# Shaping a minibinder for a Deinococcus hydrolase

An arginine stands out from a patch of leucines and prolines on our target, an AB hydrolase-1 domain-containing protein from Deinococcus. It offers a binder positive charge, hydrogen-bond donors and a carbon stem to lean against.

Target sequence: MEQFAQFKVGAQRVYGMLHVPDGEAPAQGWPSVVVLHGFTGNRGGDHRLLPLLSRHLAARGVASLRFDFRGSGESEGDFSEMTVAREVEDVEAAFAYLRGLPMLDPERVMLLGFSMGGLVAALAAEKVRPHRLALWAPALPELWLPLLRGGYAPPVILDHGGWPLGREFLLEMPRVKPLEAAGRWGGVARVFHGDADTVCPPAFGVRYAGALGCDAVAIPGANHTFDSLEAVELLYRETGRFLTGG

Starting minibinder, 70 residues: NNMTFEEMVELAKELIDEFIEALDEGDKQRAAKIWAQVAVLLSELDDESYEEVAKYFRKKLDEYEERRKQ

Here is the predicted structure of the unmutated complex.
Amino acid sequence: MEQFAQFKVGAQRVYGMLHVPDGEAPAQGWPSVVVLHGFTGNRGGDHRLLPLLSRHLAARGVASLRFDFRGSGESEGDFSEMTVAREVEDVEAAFAYLRGLPMLDPERVMLLGFSMGGLVAALAAEKVRPHRLALWAPALPELWLPLLRGGYAPPVILDHGGWPLGREFLLEMPRVKPLEAAGRWGGVARVFHGDADTVCPPAFGVRYAGALGCDAVAIPGANHTFDSLEAVELLYRETGRFLTGG
Amino acid sequence: NNMTFEEMVELAKELIDEFIEALDEGDKQRAAKIWAQVAVLLSELDDESYEEVAKYFRKKLDEYEERRKQ
């Protein structure tokens, strides 16, 4: 069953979708996962990557919350105010929201991050302490450090394909240390990465796996957004197996 | 080798002035190259020196933005 969800971060509302398994909840409640979208994305993701994951997980007894970060999708705020720190705050609020729902198990709230959402998840892990952490094609800060070298004018607001990228994100990114944060958390994790990813090279996933002390699962032939039915099928199956304890 | 944080702050402020000059001249490639140098310094500074450089950067960008509105 899918339903609209909303919660507050300070005075601003964040909007999302909650997907709960059908049937009677276990005595302790359903396990659940907060799902984080990527840079300039939204809770839908490319080719419905994230809603179809939620369907896959619900069929296997795992609830999920997909939401739009502040300044993205339909959530409040402006993208020009977006920073990694603000996205971590959004994750903290999403965890508090799920931990307050009576049909969900507050001890088994998990975290999944795609691309920049993976970077945010790694930073949030020591704060929210997820039951399990899954990273899909996680980004590293060096992805954005050469952004300005590509010939774009660096105005006060950087026009990134129609997205107003603000000065605070530019100032913040050189100091973001997701691998160090991942190492401090020390929980149960897994990394999933396409071996043909040219946006976030597979080496990024290997570095996260090293910091987390976990396996990096390669998705053969997959690009950054897993643009094939075969890639998404494997990704969902391996992710579902991990999140259900397998 | 071992540049002090104070020396790094001075260098960062000089680079920020050059960055703003490049923006004023419309020289996008030079601005981007200078920003890459500033970003390295920002990554290496301690918290207090970082905040000093960040404050300087915000001030210079505010002044630049005001000029563009005219």

The structures here, and the effects of every change, are inferred by computation rather than measured.

That arginine, target R175, pairs with binder D47 and hydrogen-bonds with the backbone of binder L42 and L45. The binder's second helix covers target L148, L170 and P174, while its third meets R167, E168 and L171. Each design alters the best one so far, called the template.

## 1. A32E

Should A32E, in the binder's second helix, bind worse than the starting design? No, it is predicted to bind far better. The alanine only grazes target L148 and R149, whereas the glutamate rests against I157 in a shifted pose. Binder F19 and W35 also reach I157, and F57 gains target R167, though contacts with L148 and V156 are lost. The longer side chain may favor this new seating, and the design becomes the template.

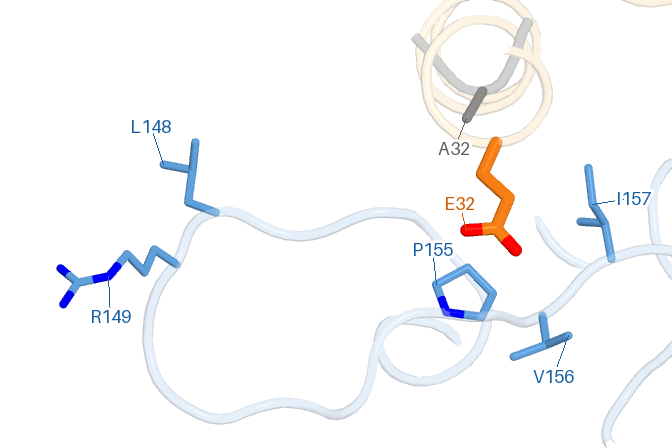
A32E, with the old side chain gray, the new one orange, and target L148, R149 and I157 among the blue residues. Dashes in these pictures mark polar contacts in a single prediction; the text counts only contacts that most of the models share.

## 2. V40F

Does V40F, further along that helix, damage the interface? Yes, predicted binding suffers badly. The valine has no lasting target contact, and the phenylalanine only skims target L147. Meanwhile binder F19 and W35 lose target I157, and binder L42 loses L171, apparently a poor exchange.

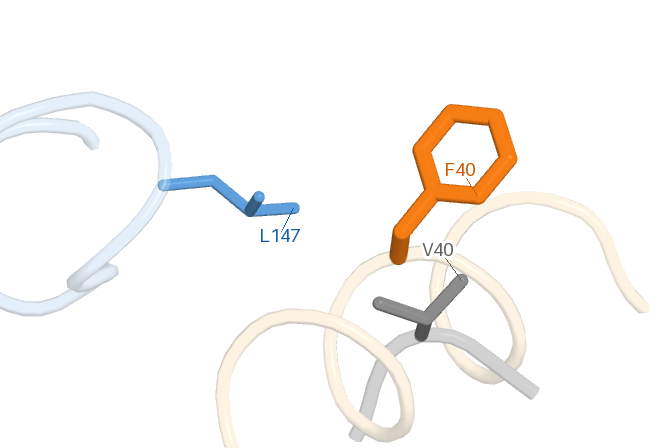
V40F beside target L147.

## 3. D46L

What is the effect of D46L, in the loop before the binder's third helix? It is strongly unfavorable in the prediction. The aspartate lightly touches target R175, and with leucine the binder cannot be placed reliably. A polar, negative residue may suit both the turn and the nearby arginine.

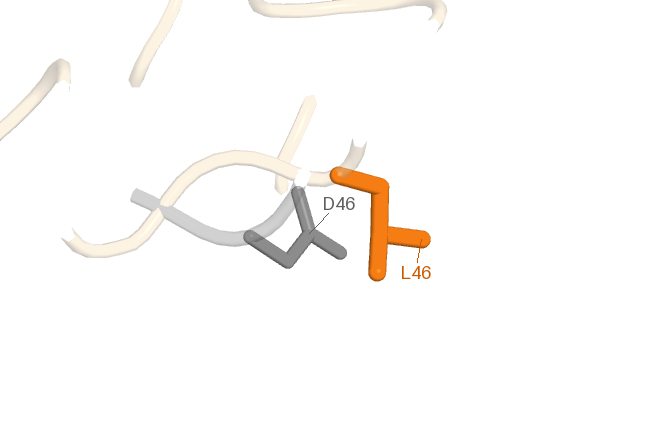
D46L, with no target residue near enough to show.

## 4. N1G

Would binding be better or worse after N1G, at the binder's tip? Worse, the prediction says. Neither residue holds a target contact, so the interface offers no explanation.

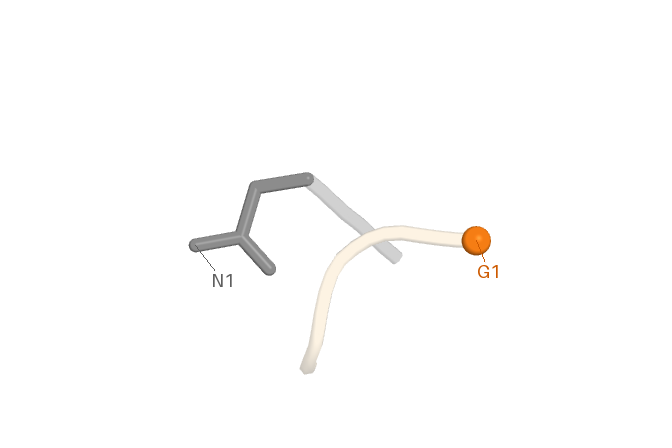
N1G, with the old binder overlaid on the new pose and no target residue nearby.

## 5. I34T, V40F and L61M

How does a design combining I34T and V40F in the second helix with L61M in the third fare? It is predicted to fare better, and all three changes enter the template. Binder position 34 stays off the interface, and M61 keeps the leucine's contacts with target L158 and R167. Binder F40 now lies against target L147 and L148, although F19 loses I157.

An aromatic ring suits those leucines, but no single change can take the credit. Since V40F alone does badly, its effect seems to depend on its company.

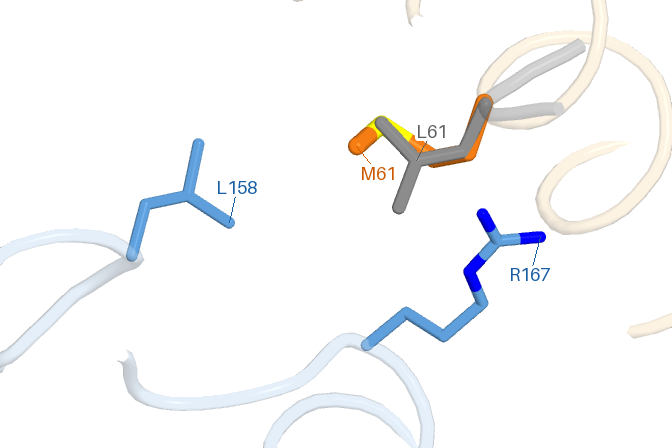
L61M beside target L158 and R167.

## 6. L42A

Should L42A, in the second helix, bind worse than the template? Yes, it is expected to bind far worse. The leucine contacts target L171 and P174, and its backbone bonds to R175. With alanine, no dependable binding arrangement emerges. Alanine has the same backbone, so the missing hydrophobic bulk is the likelier cause.

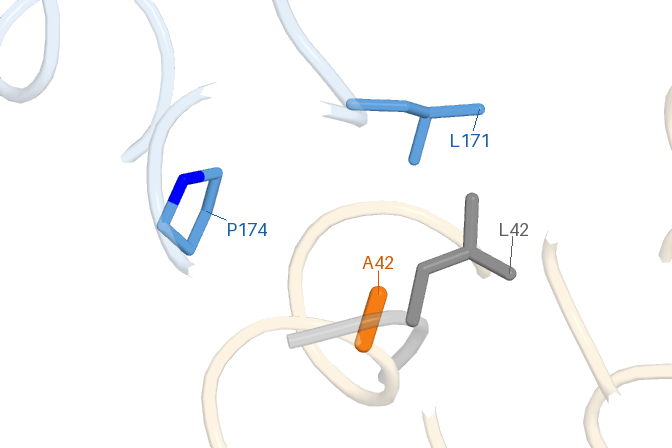
L42A near target L171 and P174.

## 7. E32L

Does E32L harm the interface? No, predicted binding holds about level, and the template keeps glutamate. Leucine meets target I157 just as glutamate does, though binder F40 loses target L147. This suggests that reach matters more than charge at binder position 32.

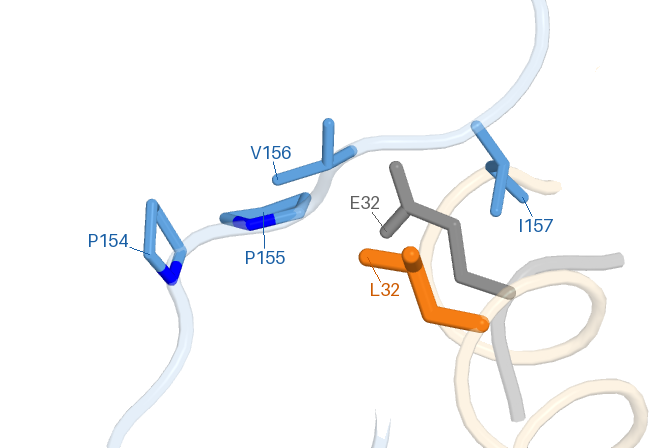
E32L alongside target P154, P155, V156 and I157.

## 8. Y50W

What does Y50W, in the third helix, do to binding? The computed effect is unfavorable. Tryptophan preserves the tyrosine's hydrogen bond to the target L171 backbone and its contacts with L171 and R175. Binder F19 regains target I157, but F40 loses L147 and M61 loses R167. The larger ring may nudge the rest of the interface.

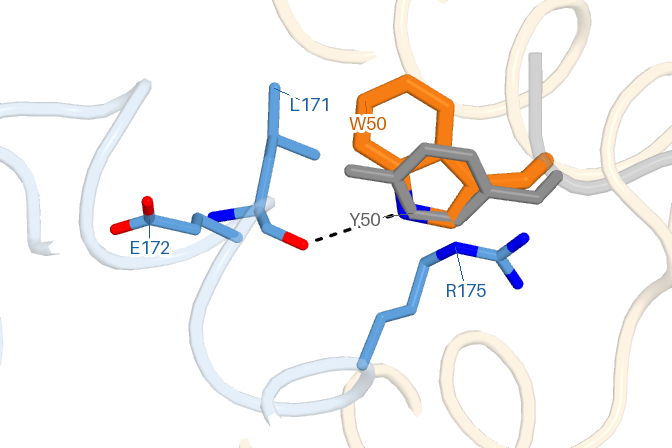
Y50W with target L171, E172 and R175.

## 9. Q29E

Would the binder do better or worse after Q29E, early in its second helix? Better, according to the prediction, so E29 joins the template. Neither side chain steadily touches the target. An effect on charge or helix stability is possible, but the contacts cannot tell us.

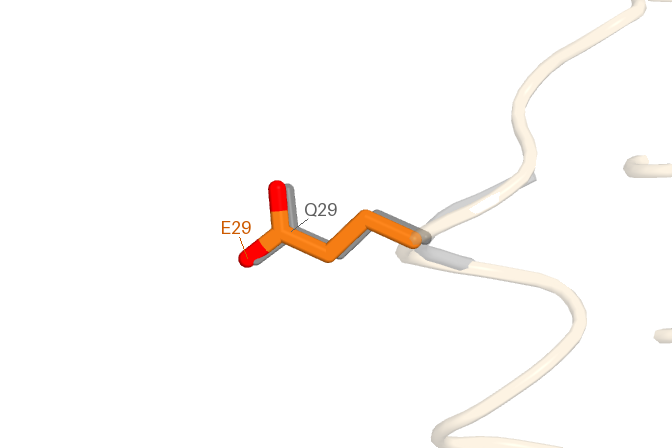
Q29E, with no target residue in range.

## 10. A31F

How does A31F, in the same helix, compare with the template? It is predicted to fare worse. The alanine brushes target I157, while the phenylalanine brushes L158, and binder M61 loses its hold on L158. The ring seems to disturb an existing contact without replacing it.

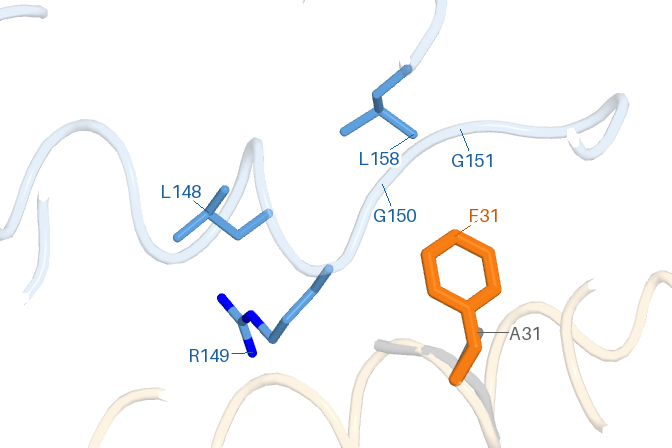
A31F near target L148, R149 and L158, with the old binder overlaid on the new pose.

## 11. Y50N

Should we expect Y50N to weaken binding? Yes, greatly, in the prediction. The tyrosine bonds to the target L171 backbone and leans on R175, whereas the asparagine design finds no convincing placement. Asparagine can donate a hydrogen bond, but is probably too short to stand in for the ring.

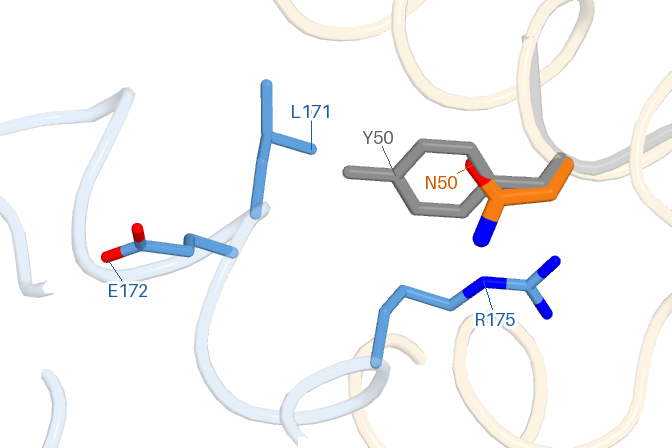
Y50N overlaid on the earlier pose, with target L171, E172 and R175.

## 12. A39D, F40L and M61F

Do A39D, F40L and M61F together damage the interface? Yes, modelled binding suffers severely, and the binder's position becomes uncertain. In the template, A39 grazes target L145 and P174, F40 covers L147 and L148, and M61 meets L158 and R167. A charge beside nonpolar residues could be costly, as could either change of shape, but these effects cannot be separated.

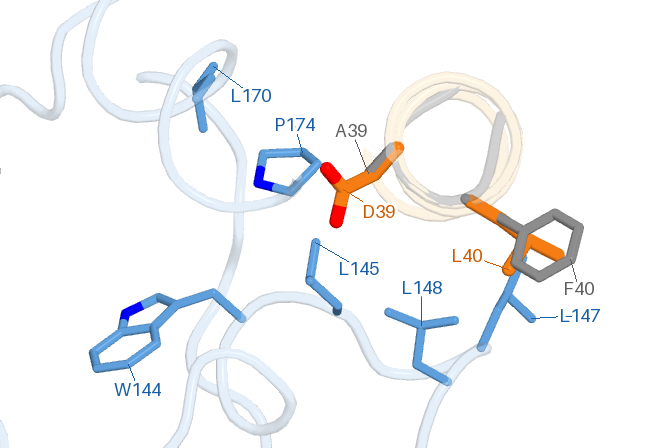
F40L and A39D overlaid on the earlier pose, near target L145, L147, L148 and P174.

## 13. W35L, Q37F and Y50L

What is the combined effect of W35L, Q37F and Y50L? It is predicted to be very unfavorable, with no trustworthy complex. Beforehand, binder W35 contacts target L170, Q37 contacts L147, and Y50 bonds to L171. Removing two rings and a hydrogen bond plausibly hurts, though the added phenylalanine may also contribute.

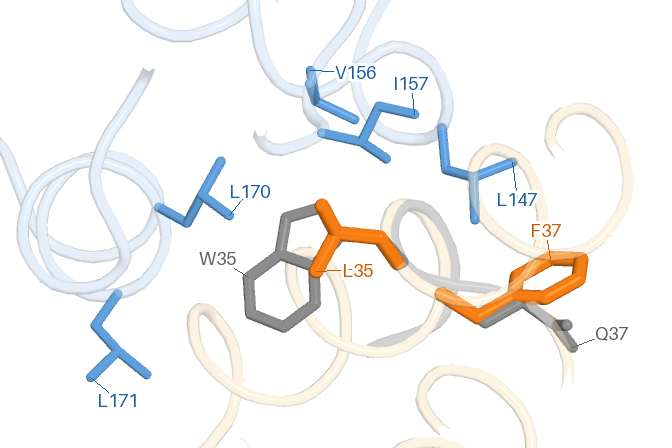
W35L and Q37F overlaid on the earlier pose, near target L147, I157 and L170.

## 14. M61E

Is binding better or worse after M61E? Far worse, as computed. The methionine lies against target L158 and R167, while glutamate leaves the pose unresolved. Glutamate could in principle pair with the arginine, but binder D62 and E65 already do so. This spot probably needs a nonpolar surface.

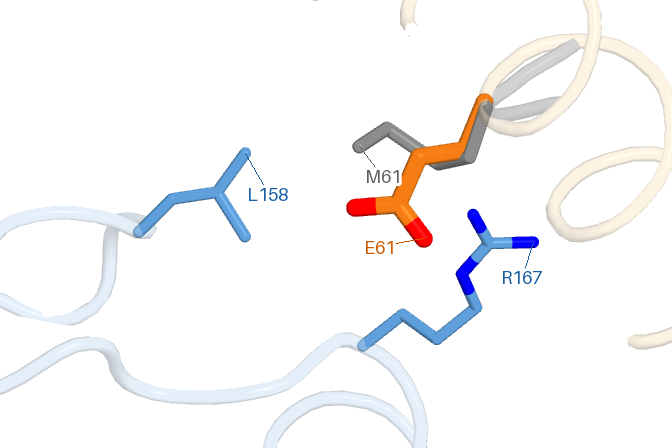
M61E overlaid on the earlier pose, beside target L158 and R167.

## 15. S43W

How does S43W, late in the second helix, fare? Much worse than the template, by prediction. The small serine sits against target P174, and with tryptophan the binder has no reliable seat. There may be too little room for so large a ring.

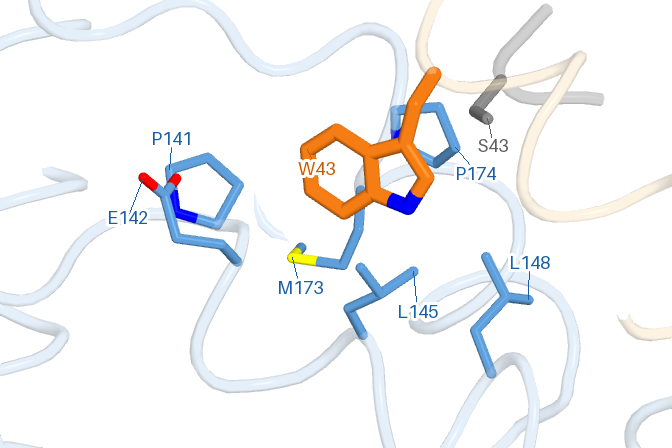
S43W with target E142, L145, M173 and P174.

## 16. A36Y, Y50M and A54D

Should a design with A36Y, Y50M and A54D bind worse? Yes, it is predicted to bind far worse, and its placement is unclear. Binder A36 and A54 fit against target L147 and L171 respectively, where bulk or charge may be unwelcome. Methionine also lacks the hydroxyl of Y50. Any of the three could be responsible.

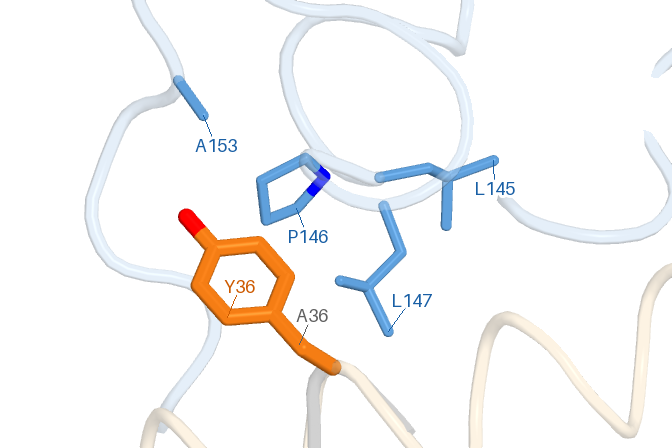
A36Y overlaid on the earlier pose, near target L145, P146, L147 and A153.

## 17. Y50F

Does Y50F damage the interface? Yes, predicted binding suffers. Phenylalanine rests against target L171 and R175 but cannot hydrogen-bond to the L171 backbone. Only the hydroxyl is removed, so that bond probably matters.

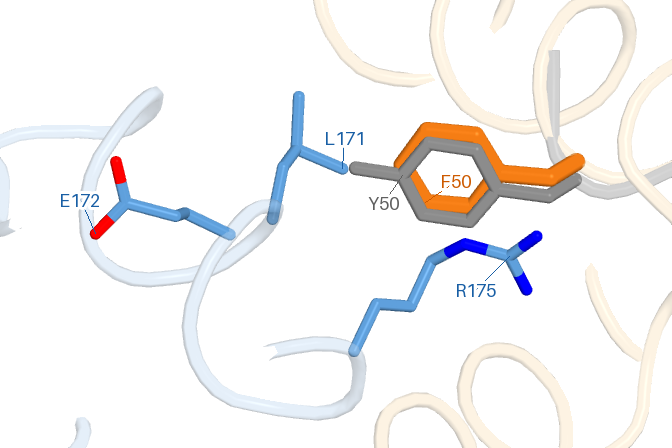
Y50F beside target L171, E172 and R175.

## What this target wants

The best design is design 9, which carries Q29E, A32E, I34T, V40F and L61M and is predicted to bind far better than the start.

Its sequence: NNMTFEEMVELAKELIDEFIEALDEGDKERAEKTWAQVAFLLSELDDESYEEVAKYFRKKMDEYEERRKQ

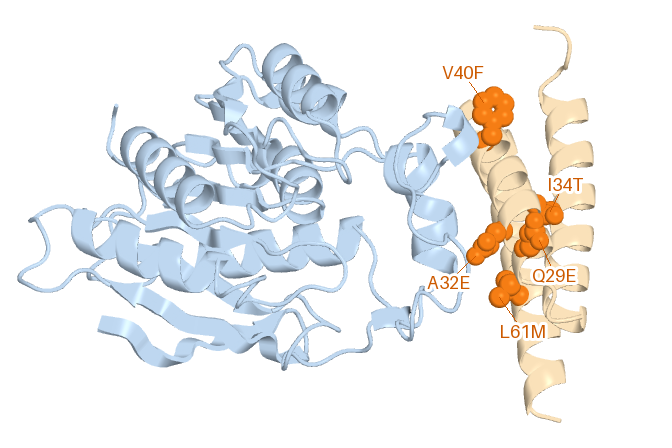
The final complex, with the target pale blue, the binder pale orange and the changed side chains as orange spheres.

The predictions favor tyrosine at binder position 50, with its ring against target R175 and its hydroxyl bonded to the L171 backbone. Other aromatics do worse, and asparagine far worse. They also favor leucine at 42 and a small residue at 43, both beside target P174, and a side chain at 32 long enough to reach target I157, whether glutamate or leucine.

Binder position 61 appears to need a nonpolar chain against target L158 and R167. Phenylalanine at 40 covers target L147 and L148, but is favored only alongside T34 and M61. Glutamate at 29 helps without a direct contact. Around this core, binder D47 pairs with target R175, R58 with E168, and D62 and E65 with R167, though no design tests these salt bridges.

The predictions argue against trimming binder L42, adding a large ring at 31 or 43, putting glutamate at 61, or swapping the loop's D46 for leucine.